A site that mixes exposed hydrocarbon with charged side chains asks a binder to cover the greasy patches without stranding a charge away from water. Here that site is on the Hsp70-Hsp90 organising protein from Dinophyceae, possibly a single domain of it, and the binder is an 86-residue minibinder. All structures and outcomes come from prediction, not measurement, and real binding may differ.

Target sequence: MEDPKAAEAKARGNAAFAEKDFATAIKHFTEAISHSTHHVFYSNRSACYASLGEYEKALEDGSECVKLKPDWPKGYARKGLAEFFLKRYDEAAETYKKGLELAPEDPSLKEGLQKVMDAKYDVSPAASSSDSAEDLFGKFDANSLTMAAARNPRVKEHLH

Starting binder: SEEEEEELKRLLLEILKDVLEDKIEQLLEIAKEEGFEGFIKKAEELLKELKNVEGVEEAIELFKKIQEVAKEIIILRKASRHFIQD

This is the structural model for those sequences.
Amino acid sequence: MEDPKAAEAKARGNAAFAEKDFATAIKHFTEAISHSTHHVFYSNRSACYASLGEYEKALEDGSECVKLKPDWPKGYARKGLAEFFLKRYDEAAETYKKGLELAPEDPSLKEGLQKVMDAKYDVSPAASSSDSAEDLFGKFDANSLTMAAARNPRVKEHLH
Amino acid sequence: SEEEEEELKRLLLEILKDVLEDKIEQLLEIAKEEGFEGFIKKAEELLKELKNVEGVEEAIELFKKIQEVAKEIIILRKASRHFIQD
Repeated sequence: MEDPKAAEAKARGNAAFAEKDFATAIKHFTEAISHSTHHVFYSNRSACYASLGEYEKALEDGSECVKLKPDWPKGYARKGLAEFFLKRYDEAAETYKKGLELAPEDPSLKEGLQKVMDAKYDVSPAASSSDSAEDLFGKFDANSLTMAAARNPRVKEHLH
Repeated sequence: SEEEEEELKRLLLEILKDVLEDKIEQLLEIAKEEGFEGFIKKAEELLKELKNVEGVEEAIELFKKIQEVAKEIIILRKASRHFIQD
């Protein structure tokens, strides 16, 4: 049975998170932790810190989550994400791999490991760049940028 | 002529900077929508850096920074959207 004060604080933290008010969510999850030690509260607070760009604090909470519940794959996703943003790629890869031992098909863990490997072996292939920037901008690389500028009507008018 | 070539370079740079500004503004909008305060600040810093870009080489380097920030924002957004299912 969950401690009632911890449950109330968790609910307030979840509501603040849904509003993308991560600082307030952190306060509520910290309150929840003061009433009951539970891996979910650390997982939630880690996500809040990561959303704010506080990656060292996100790592502390992700690590505590893994320590409290080593058989819960989401803790490894939290810890690995923080390690990734801290540029600790060898550690992040190890963390994601441990999570994948528990849940081999977890999309979050698979994606996390792939992003770490892409970053660790940052070799620009001759083929078009992949993934996250493409999701926002489409195929937007240096050649596309200069070709788009060259095709601009103002540039063409100047050439004529 | 050398004069016409310099004018073309200046026009090209202006157009590149407009494109880069649009992309940074898109990142800023997403960061604001998601509440990613760290990336809001980073996008604002990229806008300031853009104002000081004076050559195509600098524009390409800034473009690479913009691409990296875009990748990081997407990663964080995907991670954020997996929060709710305990």

Labels such as F137 always mean target residues, while binder residues go by position. Each variant is built on and compared with the baseline, the best design so far.

The first variant swaps E to A at position 7, against H158 in binder helix 1, and I to F at position 60, against A142 in helix 3. Predicted recognition of the target is intact, and the baseline stays. The alanine loses H158 while the phenylalanine adds L145, so the effects may cancel or both be small.

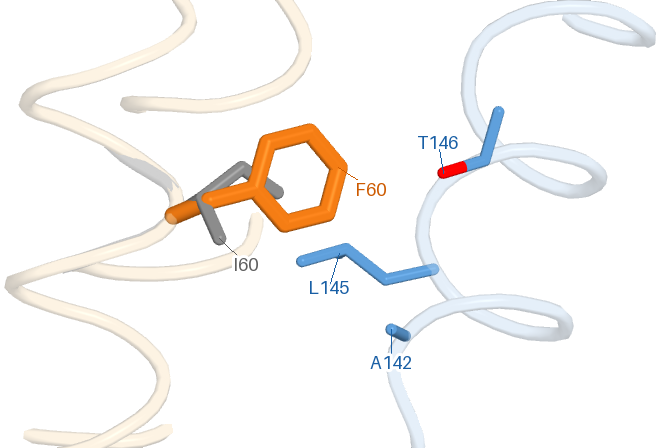
I to F at position 60 near A142, L145 and T146, with the old side chain gray, the new one orange and target residues blue. Only one of the repeated predictions is pictured each time, with dashes for its possible hydrogen bonds; the text counts only contacts that most of the models share.

Next come D to E at position 18 (helix 1), which has no steady contact, and I to V at position 74 (helix 3), which touches S132. The pair seems to help predicted binding and becomes the baseline. Glutamate, one carbon longer, reaches R154 for a salt bridge, and valine adds L136. Either could explain the gain.

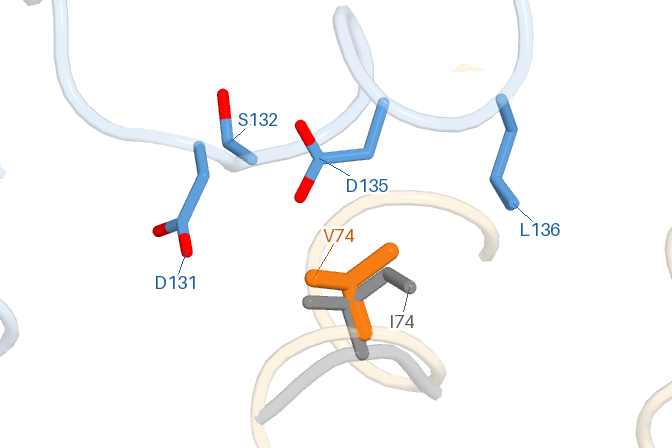
I to V at position 74 near D131, S132, D135 and L136.

Q to W at position 26 (helix 1) replaces a residue that grazes L136 and F137, and E to W at position 68 (helix 3) replaces one with no steady contact. Predicted affinity goes down, and the baseline stays. Tryptophan 68 finds F84 and A119, but salt bridges to K87 and D135 disappear, suggesting that the bulk disturbs neighbouring contacts.

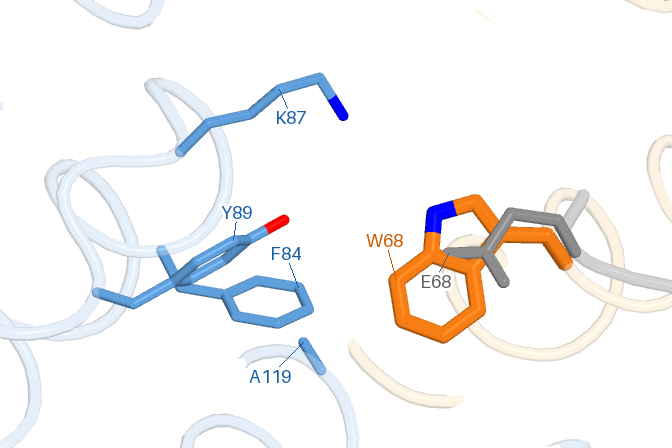
E to W at position 68 near F84, K87, Y89 and A119.

Another variant swaps E to R at position 18 and E to R at position 34, the helix 1 partners of R154 and K20. It adds F to A at position 39 (helix 2), which brushes Y55 and F85, and L to E at position 76 (helix 3), which rests on A50 and F85. Predicted recognition is much poorer, and the variant is dropped. No reliable bound arrangement emerges. Cations facing cations and a carboxylate on a nonpolar patch are both plausible causes.

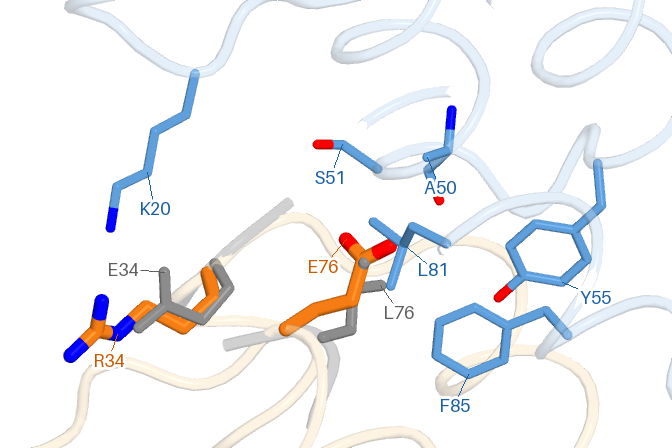
L to E at position 76 and E to R at position 34, laid onto the earlier pose, near K20, A50, S51 and F85.

L to F at position 27 (helix 1), against F137, comes with I to Q at position 84, a tail residue with no steady contact. The pair looks neutral for predicted binding and is not kept. The ring still meets F137 and the glutamine finds no partner, so the interface apparently gains little.

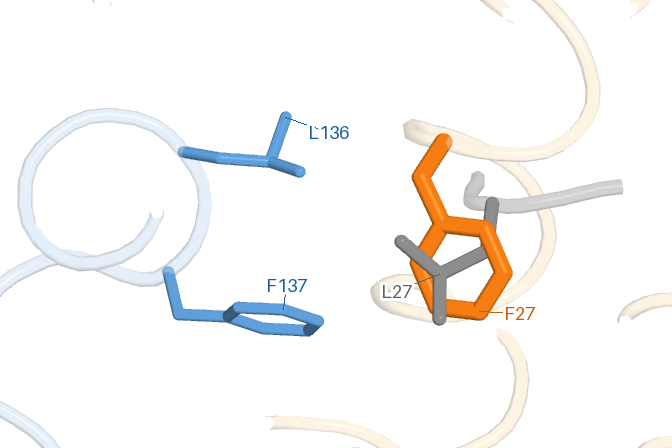
L to F at position 27 beside L136 and F137.

The next variant swaps E to F at position 34, the partner of K20, and I to V at position 60, now against T146. It also has L to V at position 76, on A50 and F85, and F to I at position 83 (helix 3), on F17, A47, R78 and L81. Predicted affinity falls steeply, so the baseline holds. The K20 salt bridge goes, the valines lose T146 and A50, and isoleucine shifts to N14, F17 and N44. These losses probably add up.

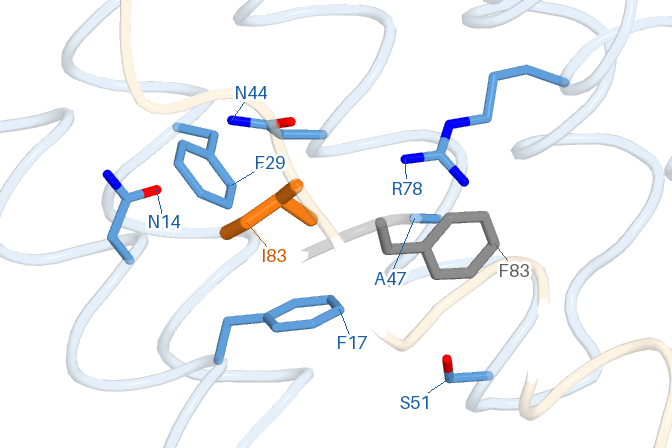
F to I at position 83 near N14, F17, N44, A47 and R78.

In helix 1, L to A at position 11 and I to V at position 15 trim residues that together cover A149, N152, R154, V155 and H158. In the tail, I to G at position 84 and Q to V at position 85 replace residues without steady contacts. Predicted recognition is better, and this becomes the baseline. The trimmed pair keeps most of its partners, the glycine backbone hydrogen-bonds to R78, and valine 85 settles among N14, F17, F29 and N44. A flexible glycine may let the tail seat that valine, though no swap is tested alone.

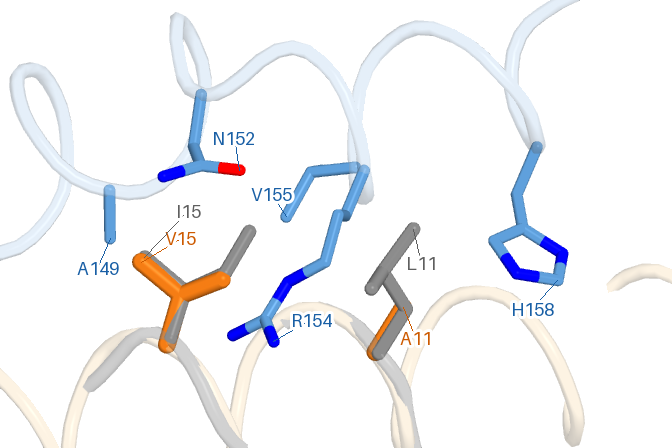
I to V at position 15 and L to A at position 11 near A149, N152, R154, V155 and H158.

A to Y at position 11, on V155 and H158, is combined with F to T at position 36, a loop residue on S51, and E to N at position 37 (helix 2), on L52. With them comes F to S at position 63 (helix 3), which covers F140, D141, A142 and L145. The set seems to hurt predicted binding badly and is dropped. Tyrosine loses V155, asparagine keeps L52, and threonine and serine make only glancing contact. Removing two aromatic rings likely leaves nonpolar surface uncovered.

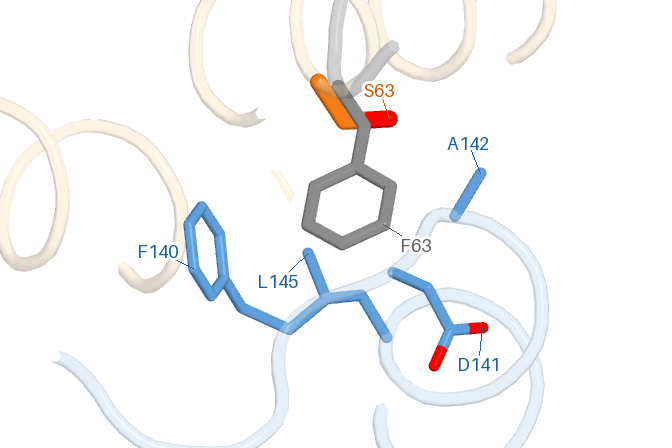
F to S at position 63 near F140, D141, A142 and L145.

Another set swaps L to A at position 16 (helix 1), on L145, T146 and A149, and F to E at position 36, on S51. It adds L to K at position 76, on A50 and F85, and F to Y at position 83, now on K74, A77 and S108. Predicted affinity drops sharply, and the baseline stays. The complex has no trustworthy geometry, so contacts offer no explanation, but charges replacing two nonpolar residues are a reasonable suspect.

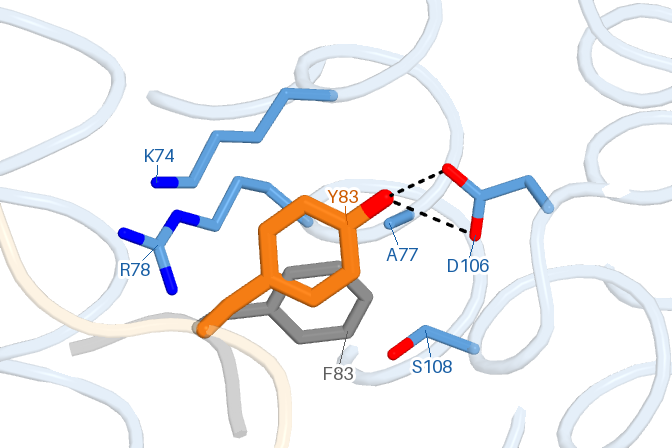
F to Y at position 83 near K74, A77, R78, D106 and S108.

Helix 1 next takes E to S at position 7, which grazes H158, E to V at position 18, paired with R154, and I to L at position 30, on L136. Helix 3 takes A to L at position 70, on A133 and F137. Predicted recognition is unchanged, as is the baseline. Serine hydrogen-bonds to H158, both leucines meet F137, and leucine 70 also reaches F140. The lost salt bridge at position 18 is apparently dispensable or compensated.

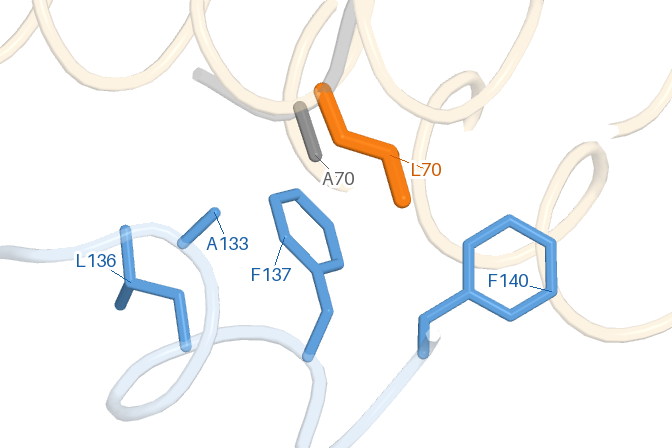
A to L at position 70 near A133, L136, F137 and F140.

L to M at position 27, on F137, joins I to V at position 40 (helix 2), which has no steady contact. Helix 3 takes S to I at position 80, which skims F17 and S51, and F to E at position 83, on K74, A77 and S108. This seems to help predicted binding and becomes the baseline. Methionine keeps F137, and valine stays off the target. Isoleucine covers F17 and A47, while glutamate pairs with K74 and hydrogen-bonds to S108, despite the nearby negative D106. Each of these two plausibly suits its surroundings better.

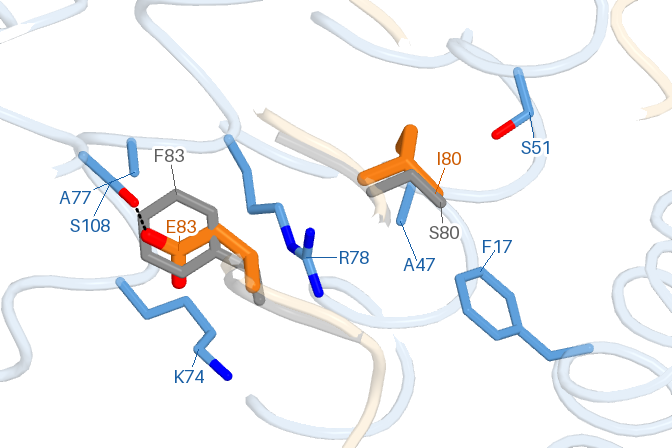
F to E at position 83 and S to I at position 80 near F17, A47, K74 and S108.

The next swaps are E to D at position 18, paired with R154, F to V at position 36, on S51, F to V at position 63, on F140 through L145, and L to F at position 76, on A50 and F85. Predicted affinity is far lower, and the variant is set aside. Aspartate and valine 36 hardly reach their partners, valine 63 loses F140 and A142, and phenylalanine adds S51. Shrinking the same two rings again suggests that size matters at one or both.

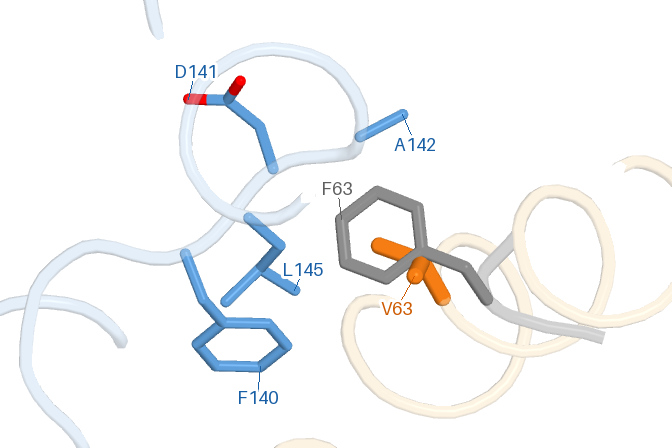
F to V at position 63 near F140, D141, A142 and L145.

L to I at position 8 (helix 1), on H158 and L159, comes with I to V at position 30, on L136 and F137. Also swapped are G to F at position 38 (helix 2), whose backbone bonds to L52, and E to D at position 83, paired with K74. Predicted recognition is intact, and the baseline stays. Positions 8 and 30 keep their partners, and the new ring meets G53 and Y55. Aspartate retains hydrogen bonds to K74 and S108 without the salt bridge, which therefore seems optional.

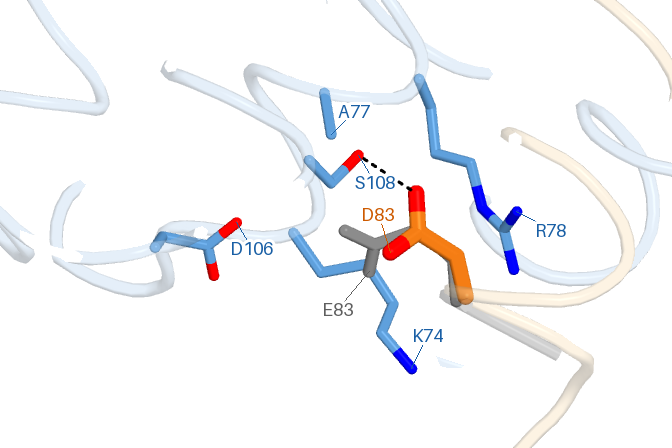
E to D at position 83 near K74, R78, D106 and S108.

Another variant swaps A to I at position 11, on V155, and I to V at position 80, on F17 and A47. It adds E to S at position 83, bonded to K74 and S108, and V to G at position 85, among N14, F17, F29 and N44. This seems to hurt predicted binding greatly and is dropped. Isoleucine adds R154 and H158, but valine loses A47, and serine and glycine scarcely engage the target. The binder's C-terminal end probably loses its grip.

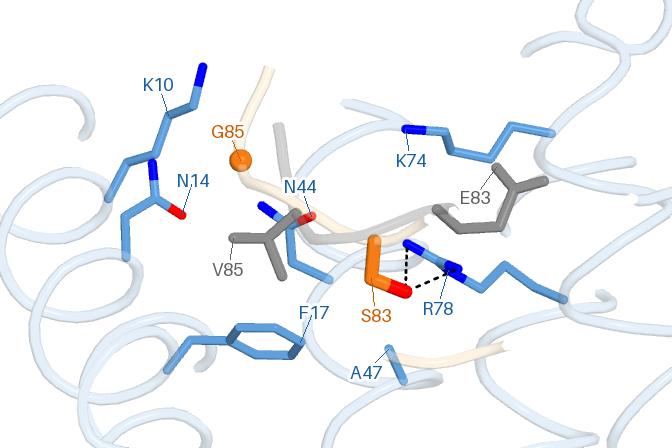
E to S at position 83 and V to G at position 85 near N14, F17, N44, K74 and R78.

A to I at position 11 and E to S at position 83 return, replacing the same contacts. Their companions in helix 1 are L to K at position 16, on L145 and A149, and V to I at position 19, on L145. Predicted affinity is flat, and the baseline stays. Lysine keeps both partners, presumably through its hydrocarbon stem, isoleucine 19 adds A148 and A149, and serine hydrogen-bonds to R78. Since the shared swaps are tolerated here, the previous loss more likely comes from positions 80 and 85.

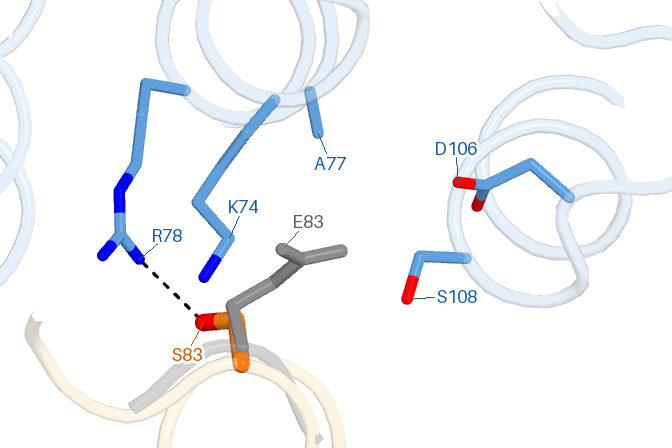
E to S at position 83 near K74, R78, D106 and S108.

A to S at position 11, on V155, and E to L at position 18, paired with R154, accompany F to T at position 36, on S51, and I to V at position 66 (helix 3), on F140. Predicted recognition is poorer, and the baseline holds. Leucine lies on R154 and V155 and threonine keeps S51, but serine loses V155, valine loses F140, and position 8 leaves H158 and L159. Helix 1 seems to shift, at a cost in packing.

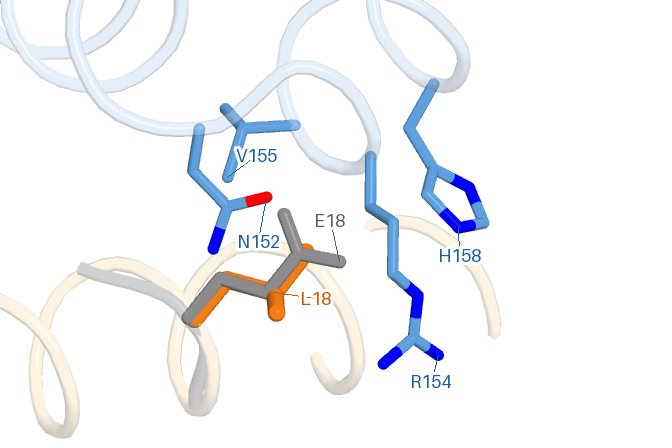
E to L at position 18 near N152, R154, V155 and H158, with the old binder laid onto the new pose.

L to I at position 12 (helix 1), on A149, is paired with I to V at position 30, on L136 and F137. The pair appears neutral for predicted binding and is not kept. Isoleucine trades A149 for V155 and valine keeps both partners, so coverage probably changes little.

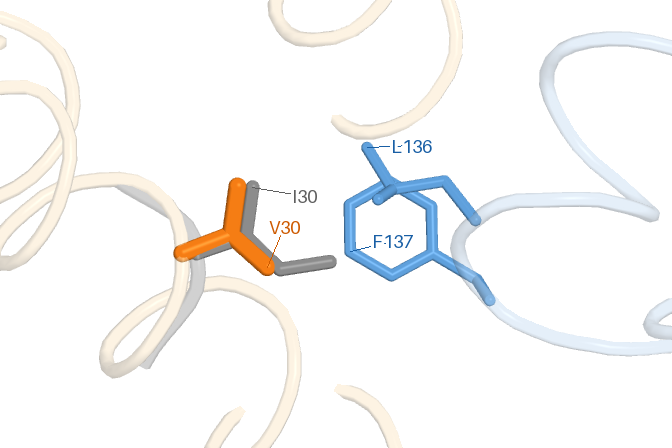
I to V at position 30 beside L136 and F137.

The best design overall is the baseline that gained isoleucine 80 and glutamate 83. It also carries the earlier accepted swaps, and is predicted to bind far better than the start, with a confidently modelled interface.

Final binder: SEEEEEELKRALLEVLKEVLEDKIEQMLEIAKEEGFEGFVKKAEELLKELKNVEGVEEAIELFKKIQEVAKEIVILRKAIRHEGVD

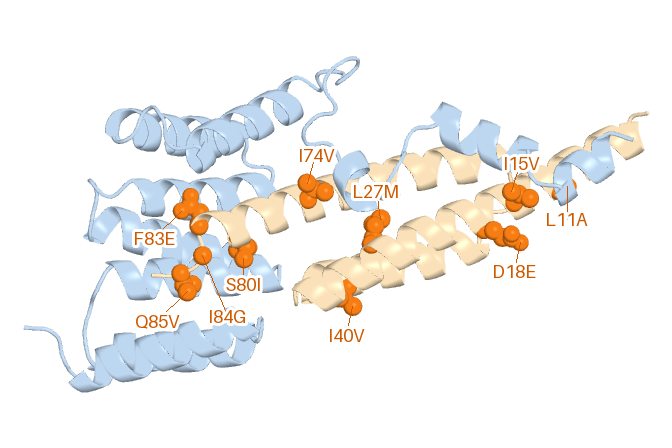
The final complex, with the target pale blue, the binder pale orange and side chains that differ from the start as orange spheres.

The predictions favor nonpolar cover on several patches, although grouped swaps leave individual credit uncertain. Phenylalanine 63 spans F140 to L145, leucine 76 sits on A50 and F85, and phenylalanine 36 rests on S51. Isoleucine 80 and valine 85 surround F17, with glycine 84 bonding to R78 through its backbone. Modest aliphatic residues at positions 11 and 15 suit the V155 surface, while the F137 patch accepts varied nonpolar side chains at positions 27, 30 and 70.

Glutamates at positions 18, 34 and 83 complement R154, K20 and K74, though the salt bridges at 18 and 83 can go without a net predicted loss. The changes to avoid, on these predictions, are shrinking positions 36 and 63, trimming 80 and 85 together, replacing leucine 76, especially with a charge, and pointing positive residues at R154 and K20.